# Shaping a minibinder against a CENP-V/GFA domain

The target is a bacterial protein containing a CENP-V/GFA domain. Its binding site combines strand residues such as Leu27, Leu88 and Phe94, loop residues such as Trp93, Trp115 and Leu134, and helical residues from Met137 to Lys145.

Target sequence: MTQPELPWEGGCRCGQVRLKVSARPLLAMACHCTGCQRMSSSAYSLSIAIPSDGFEVTQGEPVIGGMRDEKLKHYFCPSCMSWMFTRLEGLDWFVNLRLTMLDDASWFTPFVETWTSEKLPWAATPAKHSYAALPAMEDFEVLTKEYMGQG

Starting binder, 73 residues: QSPKEKKIERLKRIAERLMKILKKILAEDDDDDDPEKQELISKIRRKMLAAMFIILQLYQNDNYDEEVEAEEQ

Structure prediction before any mutation:
């Protein structure tokens, strides 16, 4: 499936927090780590990394929760507690958007999966690139170039 | 300081250095259509993003320090 024409809109389960994406993703990921399993109540989390200048909360005021790390901020709808997106304090070049917050997520396929060493035994994704833990820095450089170069 | 914190700190220094270089390049009053300048900007951005992706993944994982300590046994 090809990416739909920008911009994209999304929101939380209850509709109180809305968002808009106006830039193409830098990377599409599935994370199998146990932290993501717990935060998602699922086998893995799905995310796209959006350039920060292409991401906007258009309605409502998300709240910080999920983790007590002062530098990694997870944002939720204060009413329905949908986990919506994540920001790195001080390094705010992209927003890690939870994929299913998009109104239309039907085009999505994870490109990279990480932390498969922690996956549920039955879980699988169609990700093109799979890592027991993490890609090295040089690998991430190649992955983002490959992902963004896909037609 | 834990293995995770040490690795994150090193990656933050790399990202901050690259950001400083990028800001200097973007502040220069030269031809923005220059292909060499644009390729350099793209390369620096990819390296910064790589550092940031690893930092994100390290913060998300609760087991990294335990795995590192086990391997050192």
């Amino acid at each position: 499936m090809t990416q739909p024409e920008l911009p994209w809109e999304g929101g939380c389960r209850c509709g109180q927090v809305r968002l808009k994406v106006s830039a193409r993703p830098l990377l599409a990921m599935a994370c199998h780590c146990t932290g993501c399993q717990r935060m998602s109540s699922s086998a893995y989390s799905l995310s796209i990394a959006i350039p920060s200048d292409g991401f906007e909360v258009t309605q409502g005021e998300p709240v910080i929760g999920g983790m007590r790390d002062e530098k990694l901020k997870h944002y939720f709808c204060p009413s329905c507690m949908s986990w919506m997106f994540t920001r790195l304090e001080g390094l705010d070049w992209f927003v890690n958007l939870r994929l299913t917050m998009l109104d239309d997520a039907s085009w999505f396929t994870p490109f990279v999966e990480t932390w498969t060493s922690e996956k549920l035994p039955w879980a699988a994704t169609p990700a093109k690139h799979s890592y027991a833990a993490l890609p090295a820095m040089e690998d991430f450089e190649v992955l983002t170039k490959e992902y963004m170069g896909q037609g | 300081q834990s293995p995770k914190e040490k690795k994150i700190e090193r990656l933050k220094r790399i990202a901050e250095r690259l950001m400083k270089i990028l800001k200097k390049i973007l502040a220069e009053d030269d031809d923005d259509d220059d292909p060499e300048k644009q390729e350099l900007i793209s390369k620096i951005r990819r390296k910064m993003l790589a550092a940031m992706f690893i930092i994100l993944q390290l913060y998300q994982n609760d087991n990294y320090d335990e795995e590192v300590e086990a391997e050192e046994q």

Every structure and outcome here is computed rather than measured in an assay. Each mutant is compared with the incumbent, the best design so far. Mutations always belong to the binder, and the partners they touch belong to the target.

## A51L/F53Y

On binder helix 2, Ala51 grazes target Met137, while Phe53 nestles among Leu27, Met29, Ala49, Phe94, Phe140 and Thr144. Is the binder with A51L/F53Y predicted to be weaker or stronger?

Result: Much weaker. Leu51 rests on Met137, and Tyr53 hydrogen-bonds to Asn96 but leaves Phe94 and Thr144. The added bulk may unsettle the helix's fit.

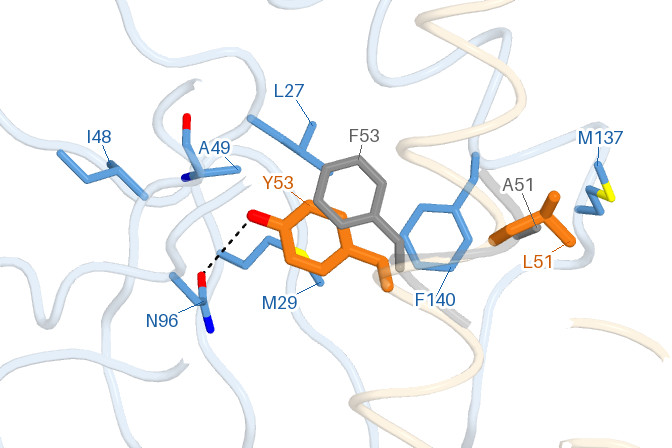
A51L/F53Y near target Met29, Asn96 and Met137, with old side chains gray, new ones orange and target residues blue. The close-ups each come from a single predicted structure, whose polar contacts are dashed; the description keeps to bonds found in a majority of the models.

## F53Y/I54K

Binder Ile54, beside the pocket-filling Phe53, lies against target Met137 and Phe140. Would ordering F53Y/I54K be expected to give a better binder?

Result: No, a far worse one. Tyr53 again bonds to Asn96, and Lys54 trades Met137 for a hydrogen bond to the Pro135 backbone. A charge probably suits this greasy patch poorly.

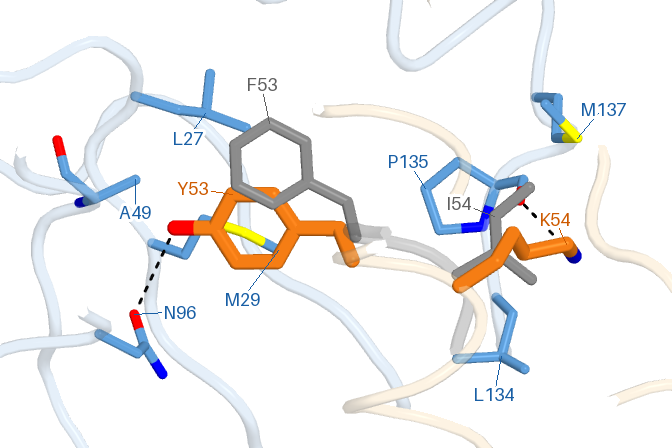
F53Y/I54K near target Asn96, Pro135 and Met137.

## F53Y/L58M

Binder Leu58 leans on target Leu134, farther along helix 2 than Phe53's pocket. What does F53Y/L58M do to predicted affinity?

Result: It lowers it. Tyr53 keeps only Met29 and Phe140, and Met58 finds no lasting partner. Thinner nonpolar contact at either position could be responsible.

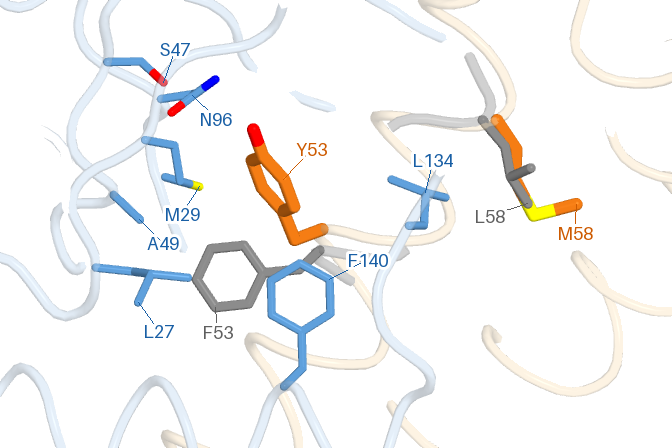
F53Y/L58M near target Met29, Leu134 and Phe140.

## Y59F/E67L

Binder Tyr59 touches target Asp69, Lys71, Leu72 and Leu88, while Glu67, on helix 3, sits near the similarly charged Glu118. Would Y59F/E67L leave predicted binding unaffected?

Result: Yes, essentially, so the incumbent stays. Phe59 loses only Lys71, and Leu67 reaches Trp115. The tyrosine hydroxyl seems dispensable here, unless the two changes cancel.

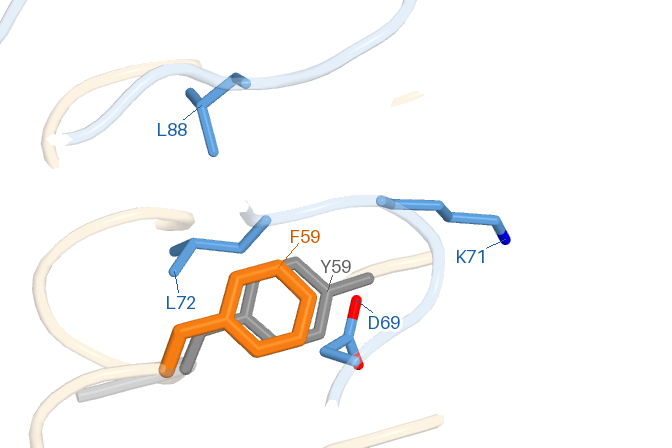
Y59F beside target Asp69, Lys71, Leu72 and Leu88.

## Q57S/N61T

Binder Gln57 hydrogen-bonds to target Thr114 and Trp115, and Asn61, in the loop after helix 2, bonds to Glu118. Is Q57S/N61T predicted to be a poorer binder than the incumbent?

Result: Yes, poorer. Both new residues still meet Trp115, but the bonds to Thr114 and Glu118 vanish. Serine and threonine probably lack the reach.

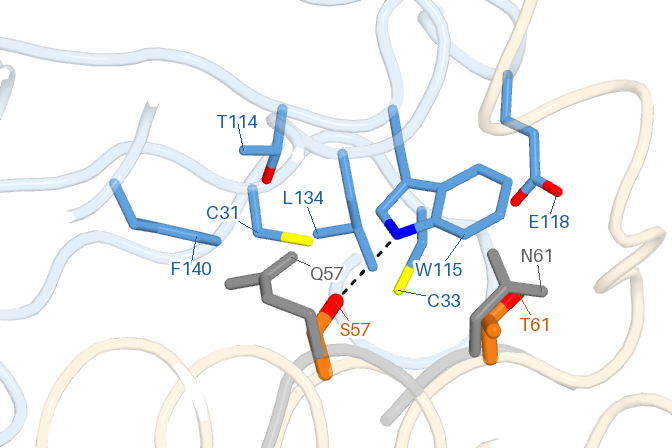
Q57S/N61T near target Thr114, Trp115 and Glu118.

## A50I/M52V

Binder Ala50 fits against target Met137 and Phe140, while Met52 spans Leu88, Leu91, Trp93 and Phe94. Is A50I/M52V a predicted gain-of-affinity change?

Result: No, it reduces affinity sharply. Ile50 swaps Met137 for Glu141 and Thr144, and Val52 loses Leu88. Isoleucine may crowd a tight spot while valine underfills a roomy one.

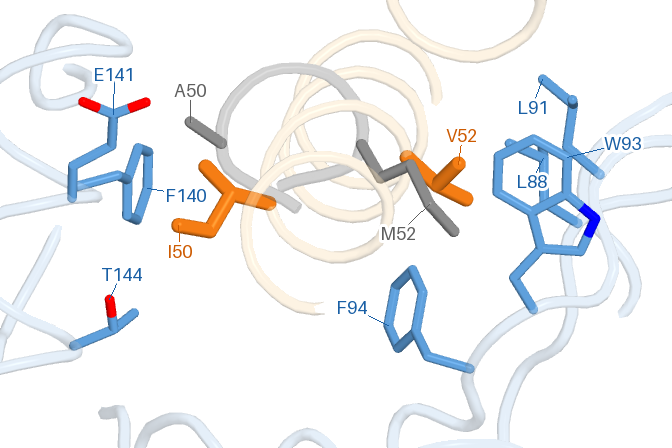
A50I/M52V near target Leu88, Trp93, Phe140 and Glu141.

## I54S/Q60R

Binder Ile54 covers target Met137 and Phe140, whereas Gln60 only brushes a region including Cys36 and Arg98. Does I54S/Q60R make the modelled binding weaker or stronger?

Result: Weaker. Ser54 hardly reaches its neighbors, and Arg60 meets Cys36 but brings positive charge near Arg98. Lost nonpolar contact and repulsion are both plausible costs.

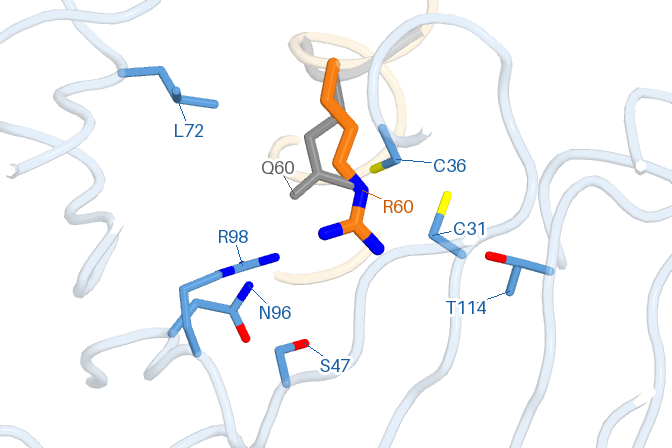
Q60R near target Cys36, Asn96 and Arg98.

## M19L/F53Y

Met19, on binder helix 1, rests against target Trp93, and Phe53 occupies its nonpolar pocket. Would M19L/F53Y be a better binder to order, going by the prediction?

Result: No, a worse one. Leu19 retains Trp93, while Tyr53 bonds to Asn96 and loses Thr144. Tyrosine recurs in several losses, suggesting its hydroxyl is awkward in this setting, though it never appears alone.

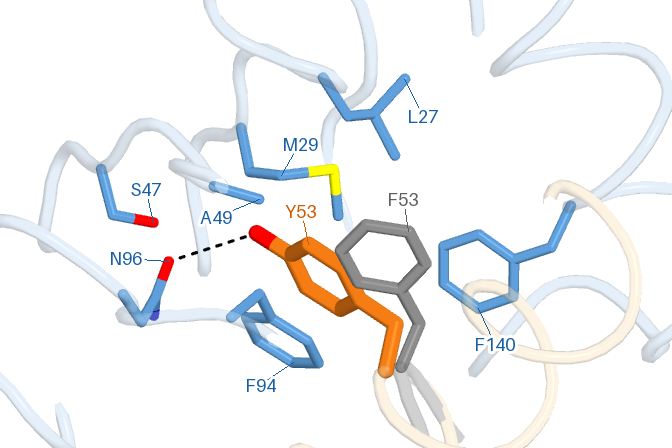
F53Y among target Leu27, Phe94, Asn96 and Phe140.

## F53M/N63D

Binder Phe53 reaches target Leu27 and Ala49 within its pocket, and Asn63, on helix 3, hydrogen-bonds to Thr34 and Glu118. How does F53M/N63D affect computed affinity?

Result: It lowers it. Met53 keeps just Met29, Phe94 and Phe140, and Asp63 loses its hydrogen bonds and faces Glu118's negative charge. Looser filling or repulsion could explain the drop.

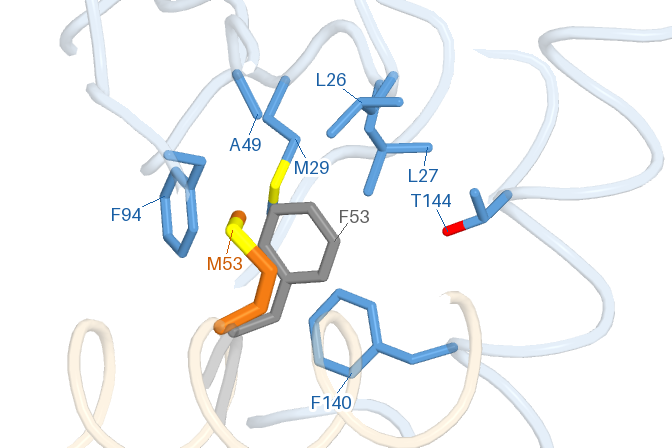
F53M among target Leu27, Met29, Phe94 and Phe140.

## L56E/Y64F

Binder Leu56 lies against target Asn96, and Tyr64, on helix 3, skims Trp115. Is it true that L56E/Y64F would leave modelled binding unaffected?

Result: No, binding would drop. Glu56 gains a hydrogen bond to Asn96 and a salt bridge to Arg98, and Phe64 touches Leu134. These gains do not explain the loss; stripping water from the carboxylate may cost more than they repay.

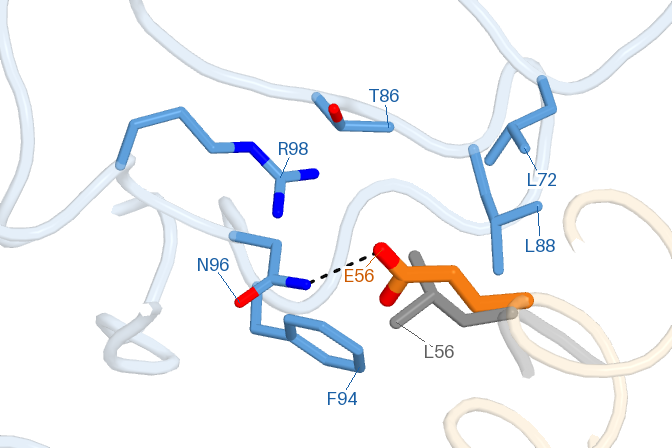
L56E near target Leu88, Asn96 and Arg98.

## L58R/E67R

Binder Leu58 contacts target Leu134, and Glu67 lies near Glu118. Is L58R/E67R expected to bind more poorly than the incumbent?

Result: Yes, far more poorly. Arg67 meets Trp115 without forming a salt bridge to Glu118, and Arg58 comes away from the target. Since Met58 also lost Leu134 in a weaker mutant, that contact probably matters.

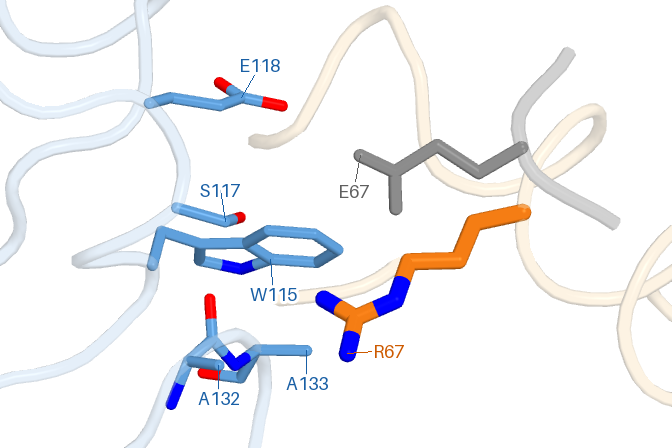
E67R near target Trp115, Ser117 and Glu118.

## M19E/R46L

Binder Met19 touches target Trp93, while Arg46, on helix 2, lies against the similarly charged Lys145. Does M19E/R46L bring a predicted gain in affinity?

Result: Yes, affinity improves, and this mutant becomes the incumbent. Glu19 keeps Trp93 and adds a hydrogen bond to it, while Leu46 spreads across Glu141, Thr144 and Lys145. The new bond, the broader contact or relief of repulsion may help, but their shares cannot be separated.

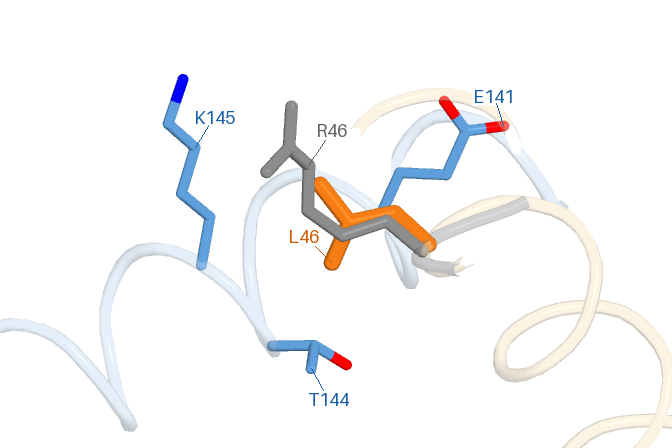
R46L beside target Glu141, Thr144 and Lys145.

## K12Y/M48I

Lys12, on binder helix 1, is close to the positive target Lys71, and Met48, on helix 2, touches Trp93. Weaker or stronger: what is predicted for K12Y/M48I?

Result: Stronger, so both mutations join M19E/R46L in the incumbent. Tyr12 lies against Lys71 and Leu91 and hydrogen-bonds to the Glu89 backbone, while Ile48 retains Trp93. Replacing a repelled charge with a well-seated ring is a likely benefit, though Ile48 may contribute too.

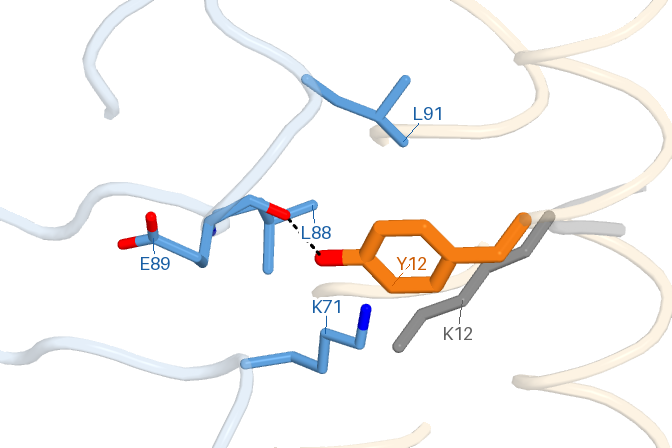
K12Y near target Lys71, Glu89 and Leu91.

## E16K/F53L

Binder Glu16, on helix 1, has no consistent partner, and Phe53 now touches target Leu27, Ala49, Phe94 and Phe140. Would ordering E16K/F53L give a better predicted binder?

Result: No, an equivalent one, and the incumbent stays. Lys16 bonds to the Gly90 backbone, and Leu53 exchanges Ala49 for Met29. The pocket seems not to require a ring, although Lys16 could mask a cost.

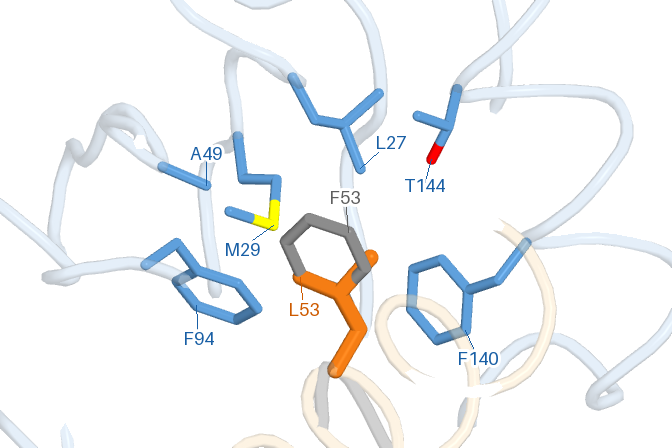
F53L among target Leu27, Met29, Phe94 and Phe140.

## A50I/Q60L

Binder Ala50 sits against target Met137 and Phe140, and Gln60 now touches Cys36. What does A50I/Q60L do to modelled affinity?

Result: It lowers it. Leu60 keeps Cys36 and Ile50 adds Glu141, but binder Lys47 loses its salt bridge to that glutamate. Isoleucine again may be too bulky, though losing glutamine's polar tip could also matter.

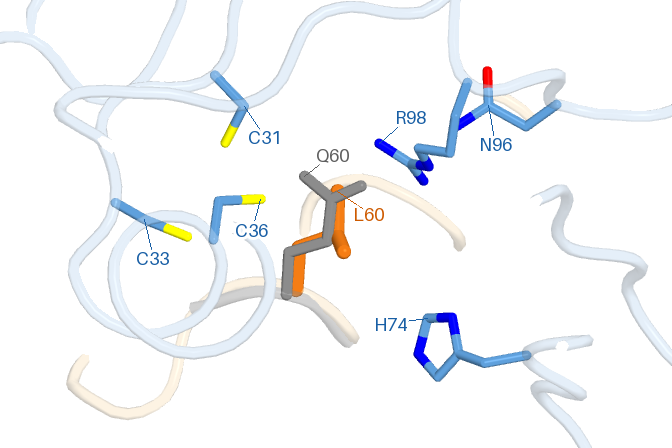
Q60L near target Cys36, His74 and Arg98.

## Y12W/L46K

Binder Tyr12 touches target Lys71 and Leu91 and bonds to the Glu89 backbone, while Leu46 covers Glu141, Thr144 and Lys145. Would Y12W/L46K leave computed binding unaffected?

Result: Yes, essentially, so neither mutation is kept. Trp12 loses the hydrogen bond but spreads over Leu88 through Leu91, and Lys46 only skims Glu141 and Lys145. The larger ring may offset a loss at 46, or both positions may be tolerant.

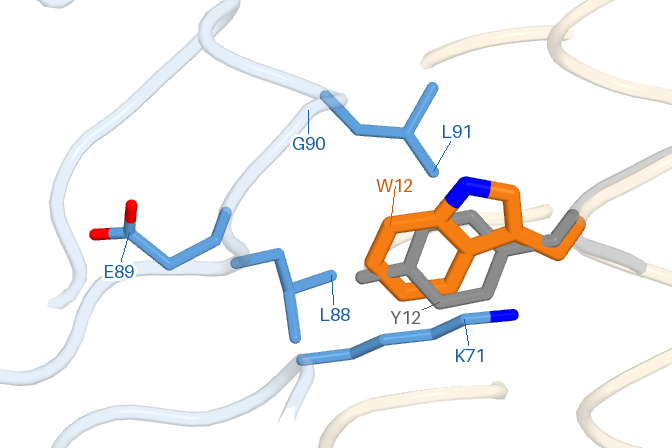
Y12W beside target Lys71, Leu88, Gly90 and Leu91.

## F53Y/N63L

Binder Phe53 sits among target Leu27, Ala49, Phe94 and Phe140, and Asn63 hydrogen-bonds to Glu118. Is F53Y/N63L a poorer predicted binder than the incumbent?

Result: No, an equivalent one, and the incumbent stays. Leu63 touches Glu118 without bonding, and Tyr53 now bonds to Thr144, a different partner from the earlier Asn96. Tyrosine's cost may therefore depend on its setting and the accompanying mutation.

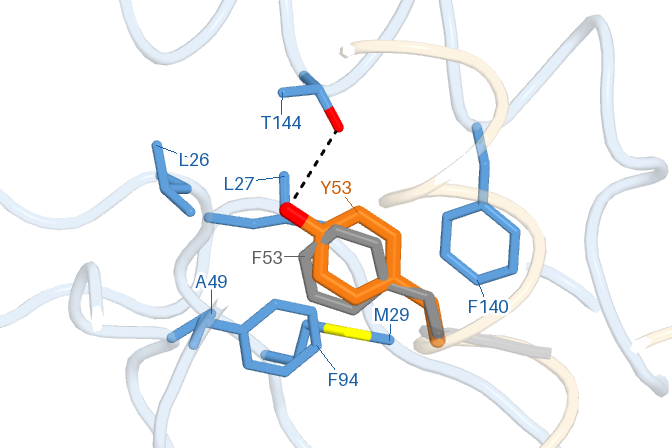
F53Y among target Leu27, Phe94, Phe140 and Thr144.

## What this target wants

The best design carries K12Y/M19E/R46L/M48I. It is predicted to bind better than the start, with a confidently modelled interface.

Final sequence: QSPKEKKIERLYRIAERLEKILKKILAEDDDDDDPEKQELISKIRLKILAAMFIILQLYQNDNYDEEVEAEEQ

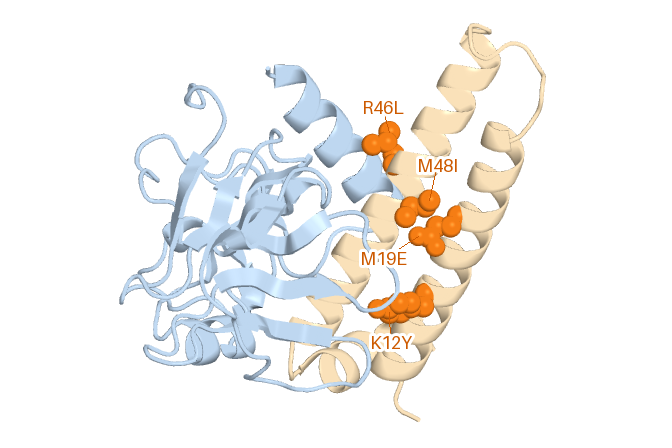
The final complex, with the target pale blue, the binder pale orange and mutated side chains as orange spheres.

Because the mutations come in pairs, each preference is an inference. The predictions favor a largely nonpolar face on binder helix 2: a small Ala50 against target Met137 and Phe140, a long Met52 across the Leu88 to Phe94 patch, and Ile54, Leu56 and Leu58 alongside. Position 53 suits phenylalanine or apparently leucine, while tyrosine at best breaks even.

Around that core, they favor binder Gln57 and Asn61 reaching target Thr114, Trp115 and Glu118, and an aromatic residue at 12 beside target Lys71 and Leu91. Binder Glu19 and Ile48 against target Trp93, and Leu46 near target Thr144, also belong to the improving pairs. Binder positions 59 and 63 appear to tolerate phenylalanine and leucine, respectively.

The predictions disfavor extra bulk at binder position 50, shorter side chains at 52, 54 and 57, and charges at 54, 56 and 58. Arginine at 60 and aspartate at 63, each facing a like charge, also look best avoided. A new hydrogen bond or salt bridge is no guarantee of better predicted binding, especially when it replaces nonpolar contact.